Scientist: The target is the periplasmic component of an ABC-type molybdate transport system from Candidatus Regiella insecticola.

Target sequence: MFSMKGKGMKYPWAKWILGIALAYAWGVPAIAEGKITVFAAVSLTNALKDISKQYQMETQIEVVVLYDSSFKLAKKIAEEETLADLFISADQQSMDYLAEKESIIAASRYTLLSNELVLVAPIDNNIYNVAIDKQTNWKNLLDGGLLALGDFDHVPAGIYAKQALEYWEAWPMLEQKIVRTNNVRATLALVELAKVPLGIVYGSDAITTDRVRVVGVFPDQSHKPIEYPMAIINGHDNPNVNAFYAYLKSPTASTIFKNNGFSVVKK

Starting nanobody, numbered sequentially: QLQLVESGGGLVQAGGSLRLSCTASGSAHLLGWFRQGPGKEREFVAYIIWFFGLTYYADSVKGRFTISRDNAKNTLYLQMNSLKSEDTAVYYCAAALNSSPERWDVWGKGTRVTVSS

A model of the two together, with the target as the first chain:
Amino acid sequence: MFSMKGKGMKYPWAKWILGIALAYAWGVPAIAEGKITVFAAVSLTNALKDISKQYQMETQIEVVVLYDSSFKLAKKIAEEETLADLFISADQQSMDYLAEKESIIAASRYTLLSNELVLVAPIDNNIYNVAIDKQTNWKNLLDGGLLALGDFDHVPAGIYAKQALEYWEAWPMLEQKIVRTNNVRATLALVELAKVPLGIVYGSDAITTDRVRVVGVFPDQSHKPIEYPMAIINGHDNPNVNAFYAYLKSPTASTIFKNNGFSVVKK
Amino acid sequence: QLQLVESGGGLVQAGGSLRLSCTASGSAHLLGWFRQGPGKEREFVAYIIWFFGLTYYADSVKGRFTISRDNAKNTLYLQMNSLKSEDTAVYYCAAALNSSPERWDVWGKGTRVTVSS
């Protein structure tokens, strides 16, 4: 459908076509005045895609989201000239870095979301409703199998899982029955393939596949908070950015986040 | 802010059935039912983890009561079957604003269920 003669040539219109070609490629990110550019943690991809699409339909304001790990994005914002208007981090530490570099409008820092730590089973497993407390019968649930979680020395989801299992006094019994993985998505994959009867992942991970079932949710008091702060980048608090920032806190956005497995945090 | 409004209570004969409803004005992580019989302390009946649809029951009601939700109407239900005189109580809808079933932050005013023998 698209045919572009003279693309990337030495013509003055190539600058126009480069900007237009980015937009002309149907949703190609474009960095221009009047657009909103968001740097966001990769775990927010599905939720922010839906939110951005809804916002664009309602307002005609284009929202472009660039996804990467939160600290890598924070370093780009602090150390390079970027067009980022808004940053949404998967942890407080990356936002602290930006705050220390004076890269954000401090008053705009807001903890928008948290995530659930969840127990998952293969979809065809007979495990359904697990009450997670100190009465939980892990031995019967595992039925001779192993519990998959991220490496609890280095993987955040595994560290949270260990905290929760220690809180419920289950860790001593479970410690020798763990499959340690390199990341939370590797944990999810073991459960998807039914290589283990149970795994511990984030709620937002669990909903990315129909091959697992969430069978339990770890109560919030059993682990440290899993939080997603957002902030407006210094010098970028224009009306369009402020409106989208407010939209992210709206009931509509909250519903989309919740449908994607996030919890909406109120401060 | 969050408000819970129960309905559906009434008089029913032992062995009968009754369905309670609770409409919520906003979001919560957990929604559940509690009850308080004459001269008794309030006791847990059932709860649901709203997003995941996971349900949990007190032993005294397992197999007889069913908790469910309607996301579109933001409404919690309790289907009570095979009712016994000991099920006579004021039934309260409750919400937890976090994922802890040990703390319930918001309570409805309750709806009375009387089971006649």

Colleague: All structures and binding effects here are computed, not measured.

Scientist: What does F51Y+F52L do to the nanobody?

Colleague: It is expected to hurt. In the starting design, Phe51 rests against the target's Ile207, Asn259 and Gly261, while Phe52 covers a hydrophobic target patch of Val118, Gly203, Val214 and Val217. The variant cannot be placed reliably, so its contacts are unknown.

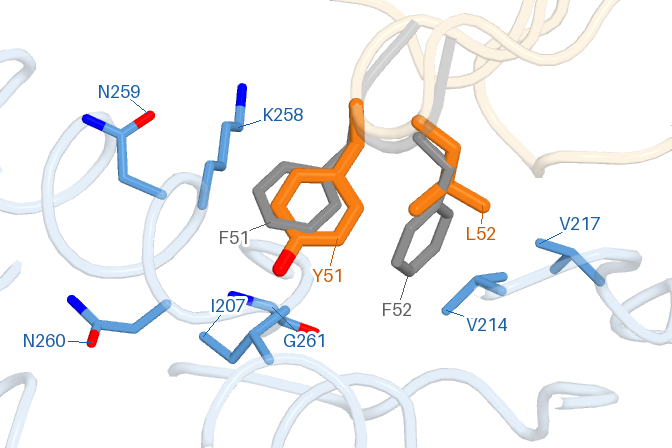
F51Y+F52L overlaid on the starting pose near target Ile207, Val214 and Gly261, with old side chains gray, new ones orange and target residues blue. These views use one predicted model apiece and draw its polar contacts as dashes; a bond that most other predictions lack is treated as absent in the text.

Scientist: And F52L alone?

Colleague: That also scores below the start, which remains the current lead. Its placement is again uncertain, but leucine may be too small to cover the target's valines as the flat ring does.

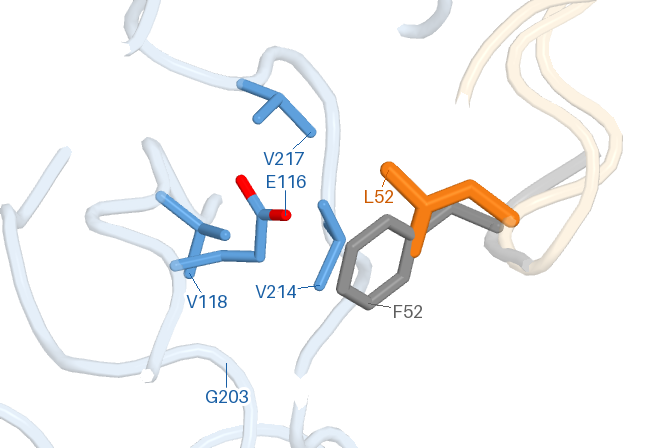
F52L overlaid on the starting pose beside target Val118, Val214 and Val217.

Scientist: What about F51R+F52Y?

Colleague: The modelled interface improves greatly, and this becomes the current lead. Arg51 gives up the contacts with target Ile207 and Asn259, but forms a salt bridge with target Glu116 and a hydrogen bond to the backbone of Gly261. Tyr52 keeps a ring against the valines and also hydrogen-bonds to Glu116, while the binder's His29 loses its own bond there. Both new side chains seem suited to an acidic residue bordering a greasy patch, though their contributions cannot be separated.

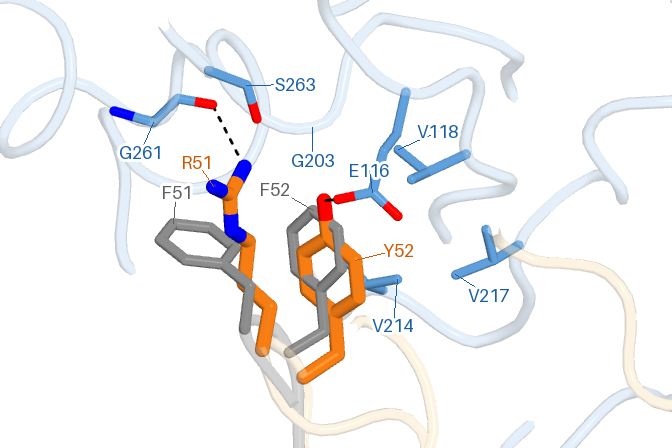
F51R+F52Y with target Glu116, Val118, Val214, Val217 and Gly261.

Scientist: From there, how does I49V+Y52G+S99G fare?

Colleague: It is predicted to be very damaging, and no dependable arrangement emerges. In the current lead, Ile49 touches target Val217, Tyr52 spans the valines and Glu116, and the Ser99 backbone bonds to target Asp220. Removing the ring is a plausible cause, but all three side chains shrink together.

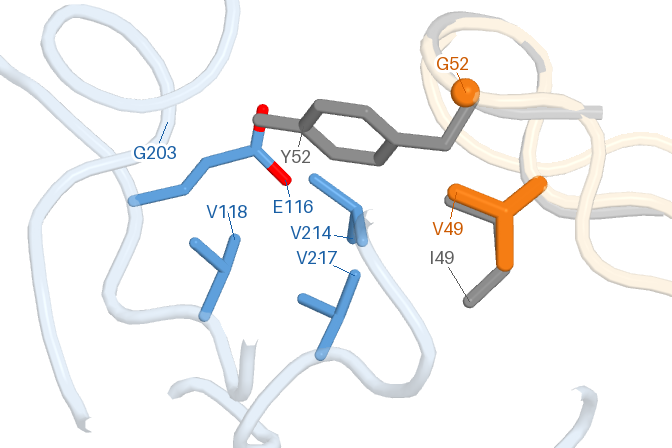
I49V and Y52G overlaid on the earlier pose near target Glu116, Val214 and Val217.

Scientist: Does T55V matter?

Colleague: It is predicted to be tolerated, with no real gain, so Thr55 stays. Both residues hydrogen-bond to target Asn129 through their backbone, which probably explains why the hydroxyl is dispensable.

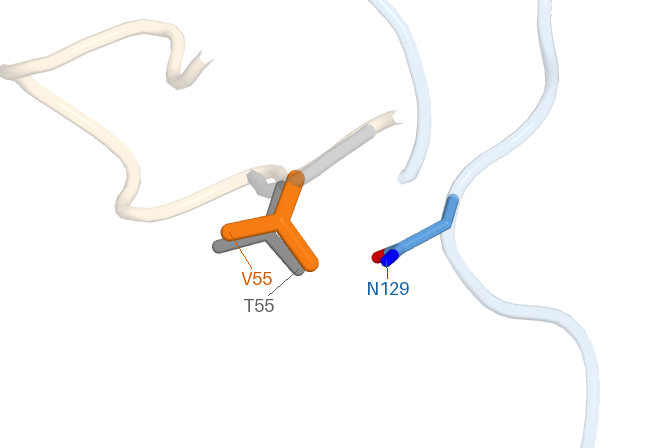
T55V beside target Asn129.

Scientist: What happens with L54V+T55I?

Colleague: The modelled interaction gets weaker. Leu54 lies along the target strand at Val214, Val215 and Gly216, whereas the shorter Val54 reaches only Val214 and the loop residue Asn129. Ile55 loses the backbone bond to Asn129 and merely grazes it. Either loss could be responsible.

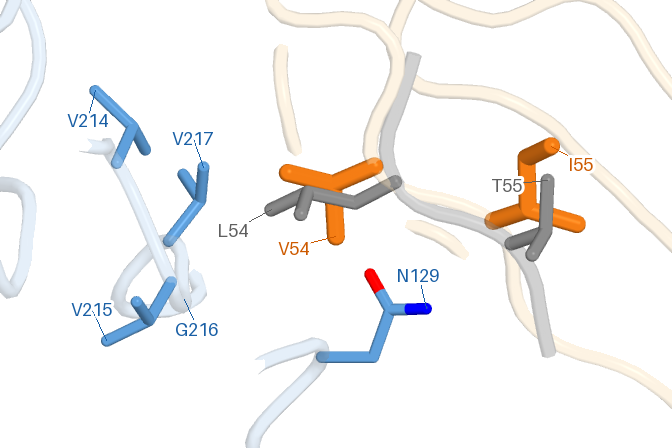
L54V+T55I with target Asn129 and the strand from Val214 to Val217.

Scientist: And H29Y+R51K+S100N?

Colleague: This is expected to help, and all three changes enter the current lead. His29 and Ser100 only brush the target, but Tyr29 rests against and hydrogen-bonds to target Glu116, and Asn100 does likewise with target Gln221. Lys51 keeps the salt bridge, though it loses target Gly261. Elsewhere, Leu54 gains contact with target Asn129, and Ser99 bonds to the backbone of target Asp220. Longer polar reach at positions 29 and 100 may contribute, but no change is isolated.

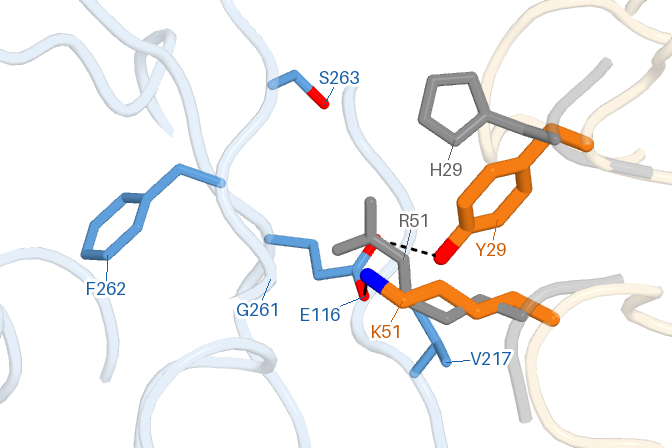
H29Y and R51K near target Glu116, Gly261 and Ser263.

Scientist: How does Y52M compare?

Colleague: It scores far below the current lead, with no trustworthy placement. Methionine is hydrophobic, but has neither tyrosine's ring for the target's valines nor its hydroxyl for Glu116. Together with the leucine result, this suggests that greasiness alone is insufficient here.

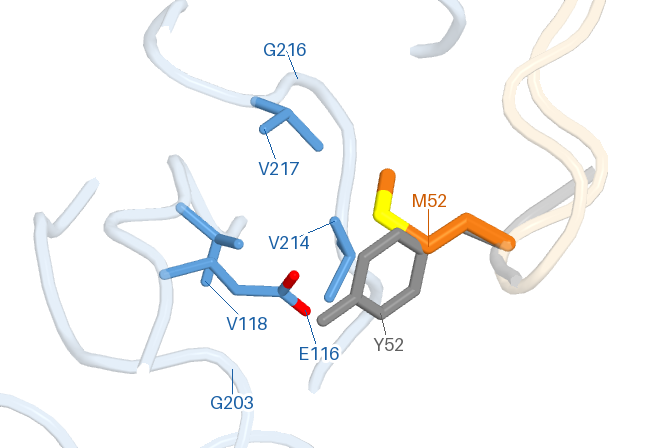
Y52M overlaid on the earlier pose among target Glu116, Val118, Val214 and Val217.

Scientist: What does T55N do?

Colleague: The modelled interaction is essentially unchanged, and threonine is kept. In the current lead, Thr55 hardly meets target Asn129, while Asn55 makes a backbone hydrogen bond to it. Regaining that bond evidently adds little.

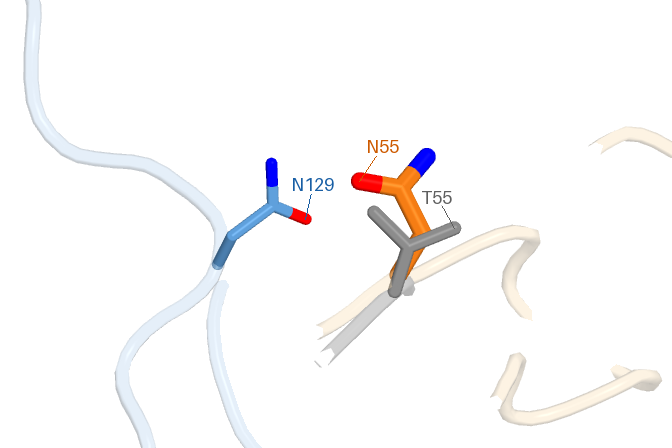
T55N next to target Asn129.

Scientist: What about Y29W+Y52H?

Colleague: The modelled interface deteriorates sharply, leaving the new contacts uncertain. Both tyrosines hydrogen-bond to target Glu116 in the current lead. Tryptophan is bulkier, and histidine offers the valines a smaller, more polar ring, so either could fit poorly.

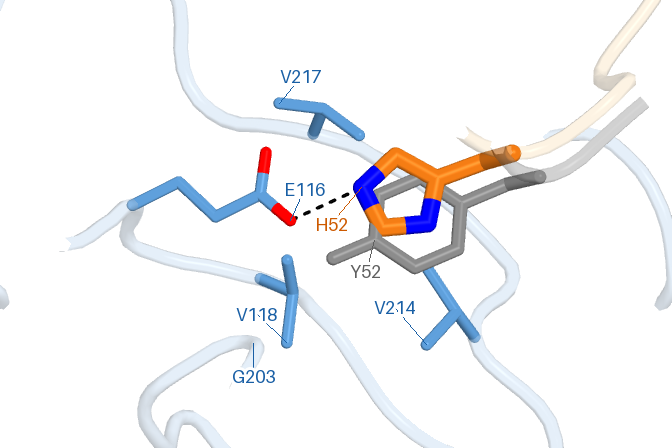
Y52H with target Glu116, Val118, Val214 and Val217.

Scientist: And S99G by itself?

Colleague: It is expected to hurt badly. Ser99 hydrogen-bonds to both the backbone and side chain of target Asp220, while Gly99 only skims target Pro219. The binder's Asn100 also loses its bond to target Gln221. Glycine may loosen this stretch of the binder loop as well as removing a hydroxyl.

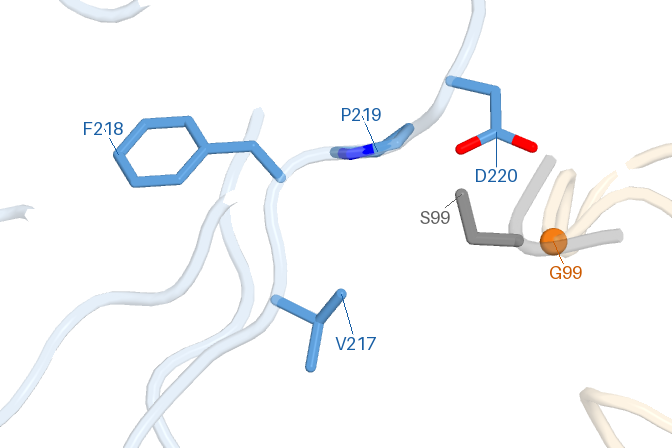
S99G beside target Val217, Phe218, Pro219 and Asp220.

Scientist: How does Y52K+S99K come out?

Colleague: Far below the current lead in the predictions, and without a reliable pose. The ring of Tyr52 and the hydroxyl of Ser99 both disappear. Lysines might seem apt near the target's acidic Glu116 and Asp220, but Lys52 would also bring a charge to the valine patch. The effect of Lys99 alone is unknown.

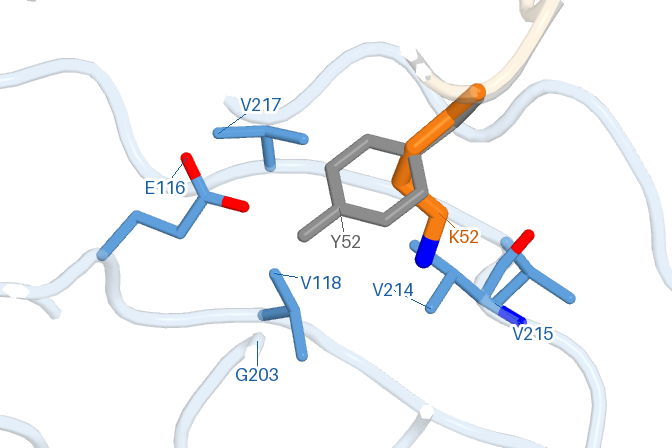
Y52K overlaid on the earlier pose near target Glu116, Val118 and Val214.

Scientist: What is the effect of L54I?

Colleague: It is predicted to be damaging. Leu54 contacts target Asn129, Val215 and Gly216. Ile54 trades Gly216 for Val214, and the binder's Tyr29 gains contact with target Val217. These contacts do not clearly explain the drop, although branching next to the backbone, shared with valine, may fit less well.

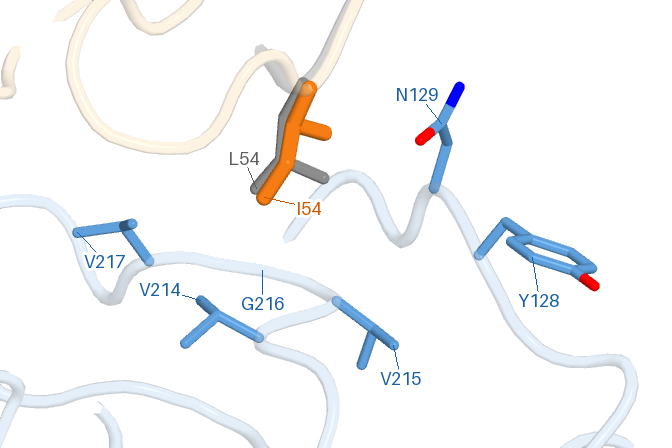
L54I with target Asn129, Val214, Val215 and Gly216.

Scientist: And S99Y?

Colleague: The modelled interaction gets much stronger, making this the current lead. Where serine bonds only to target Asp220, Tyr99 lies against target Glu116, Val217 and Asp220, and holds Asp220 through backbone hydrogen bonds. The binder's Thr55 gains a bond to target Asn129, while Tyr29 loses its hold on Glu116. The broader surface covered by the new ring probably outweighs that loss.

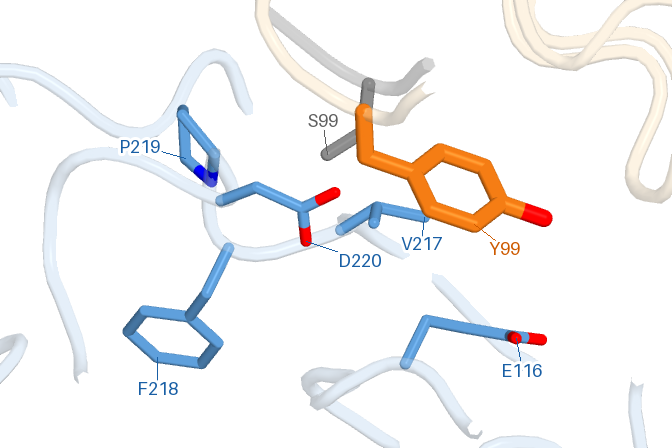
S99Y with target Glu116, Val217 and Asp220.

Scientist: What does L54Y do?

Colleague: It is expected to hurt greatly, and the binder adopts a different pose. Instead of leucine's contacts with target Asn129, Val215 and Gly216, Tyr54 meets target Ala206, Ile207, Arg213 and Val214, and bonds to the Ala206 backbone. The ring may be too large for the original arrangement, so these new contacts could reflect displacement.

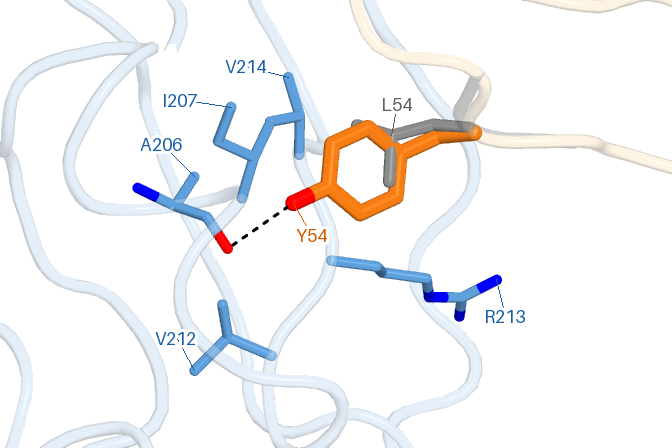
L54Y near target Ala206, Ile207, Arg213 and Val214, with the old binder overlaid on the new pose.

Scientist: How about Y99S+N100T?

Colleague: The modelled interface deteriorates severely. Ser99 retains a hydrogen bond to target Asp220 but lacks the ring's packing, and Thr100 makes no lasting contact where asparagine holds target Gln221. The binder's Pro101 also leaves target Pro219. Tyr29 returns to target Glu116, apparently without compensating. This agrees with the S99Y result, though threonine's share is unclear.

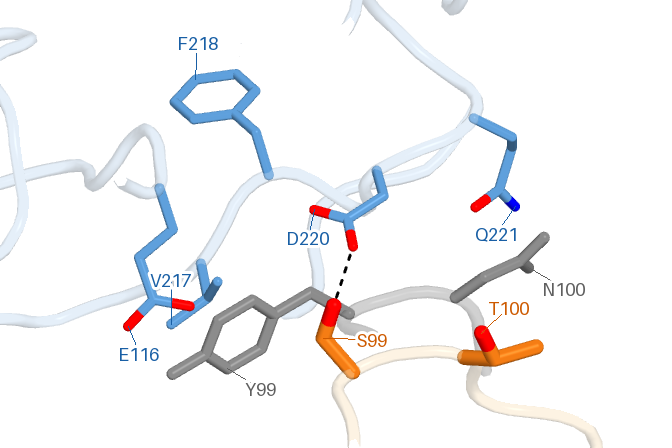
Y99S+N100T with target Glu116, Val217, Asp220 and Gln221.

Scientist: Which design ranks highest overall?

Colleague: The one carrying H29Y+F51K+F52Y+S99Y+S100N. It scores far above the start, and its interface is predicted with confidence.

Its sequence: QLQLVESGGGLVQAGGSLRLSCTASGSAYLLGWFRQGPGKEREFVAYIIWKYGLTYYADSVKGRFTISRDNAKNTLYLQMNSLKSEDTAVYYCAAALNYNPERWDVWGKGTRVTVSS

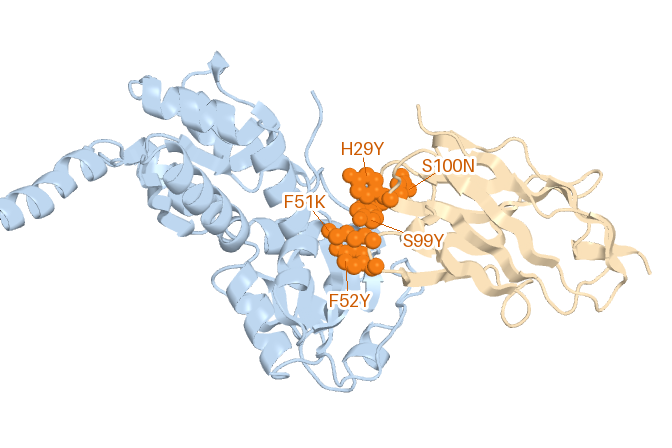
The whole final complex, with the target pale blue, the binder pale orange and side chains that differ from the start as orange spheres.

Scientist: What does this target want from a binder?

Colleague: The predictions favor tyrosines at binder positions 52 and 99, combining ring packing around target Val217 with hydrogen bonds to target Glu116 and Asp220. They also favor leucine at 54, along the target strand. A positive side chain at 51 facing target Glu116 and asparagine at 100 facing target Gln221 belong to advantageous combinations, though neither is assessed alone. So does Tyr29, which ends without a steady contact.

The binder's Ile49, Tyr56 and Pro101 provide supporting contacts, with Tyr56 on the target loop at Val130 and Ala131. Position 55 tolerates valine or asparagine. The predictions argue against replacing the ring at 52 with an aliphatic side chain, putting glycine at 99, or swapping Leu54 for isoleucine or a bulky tyrosine.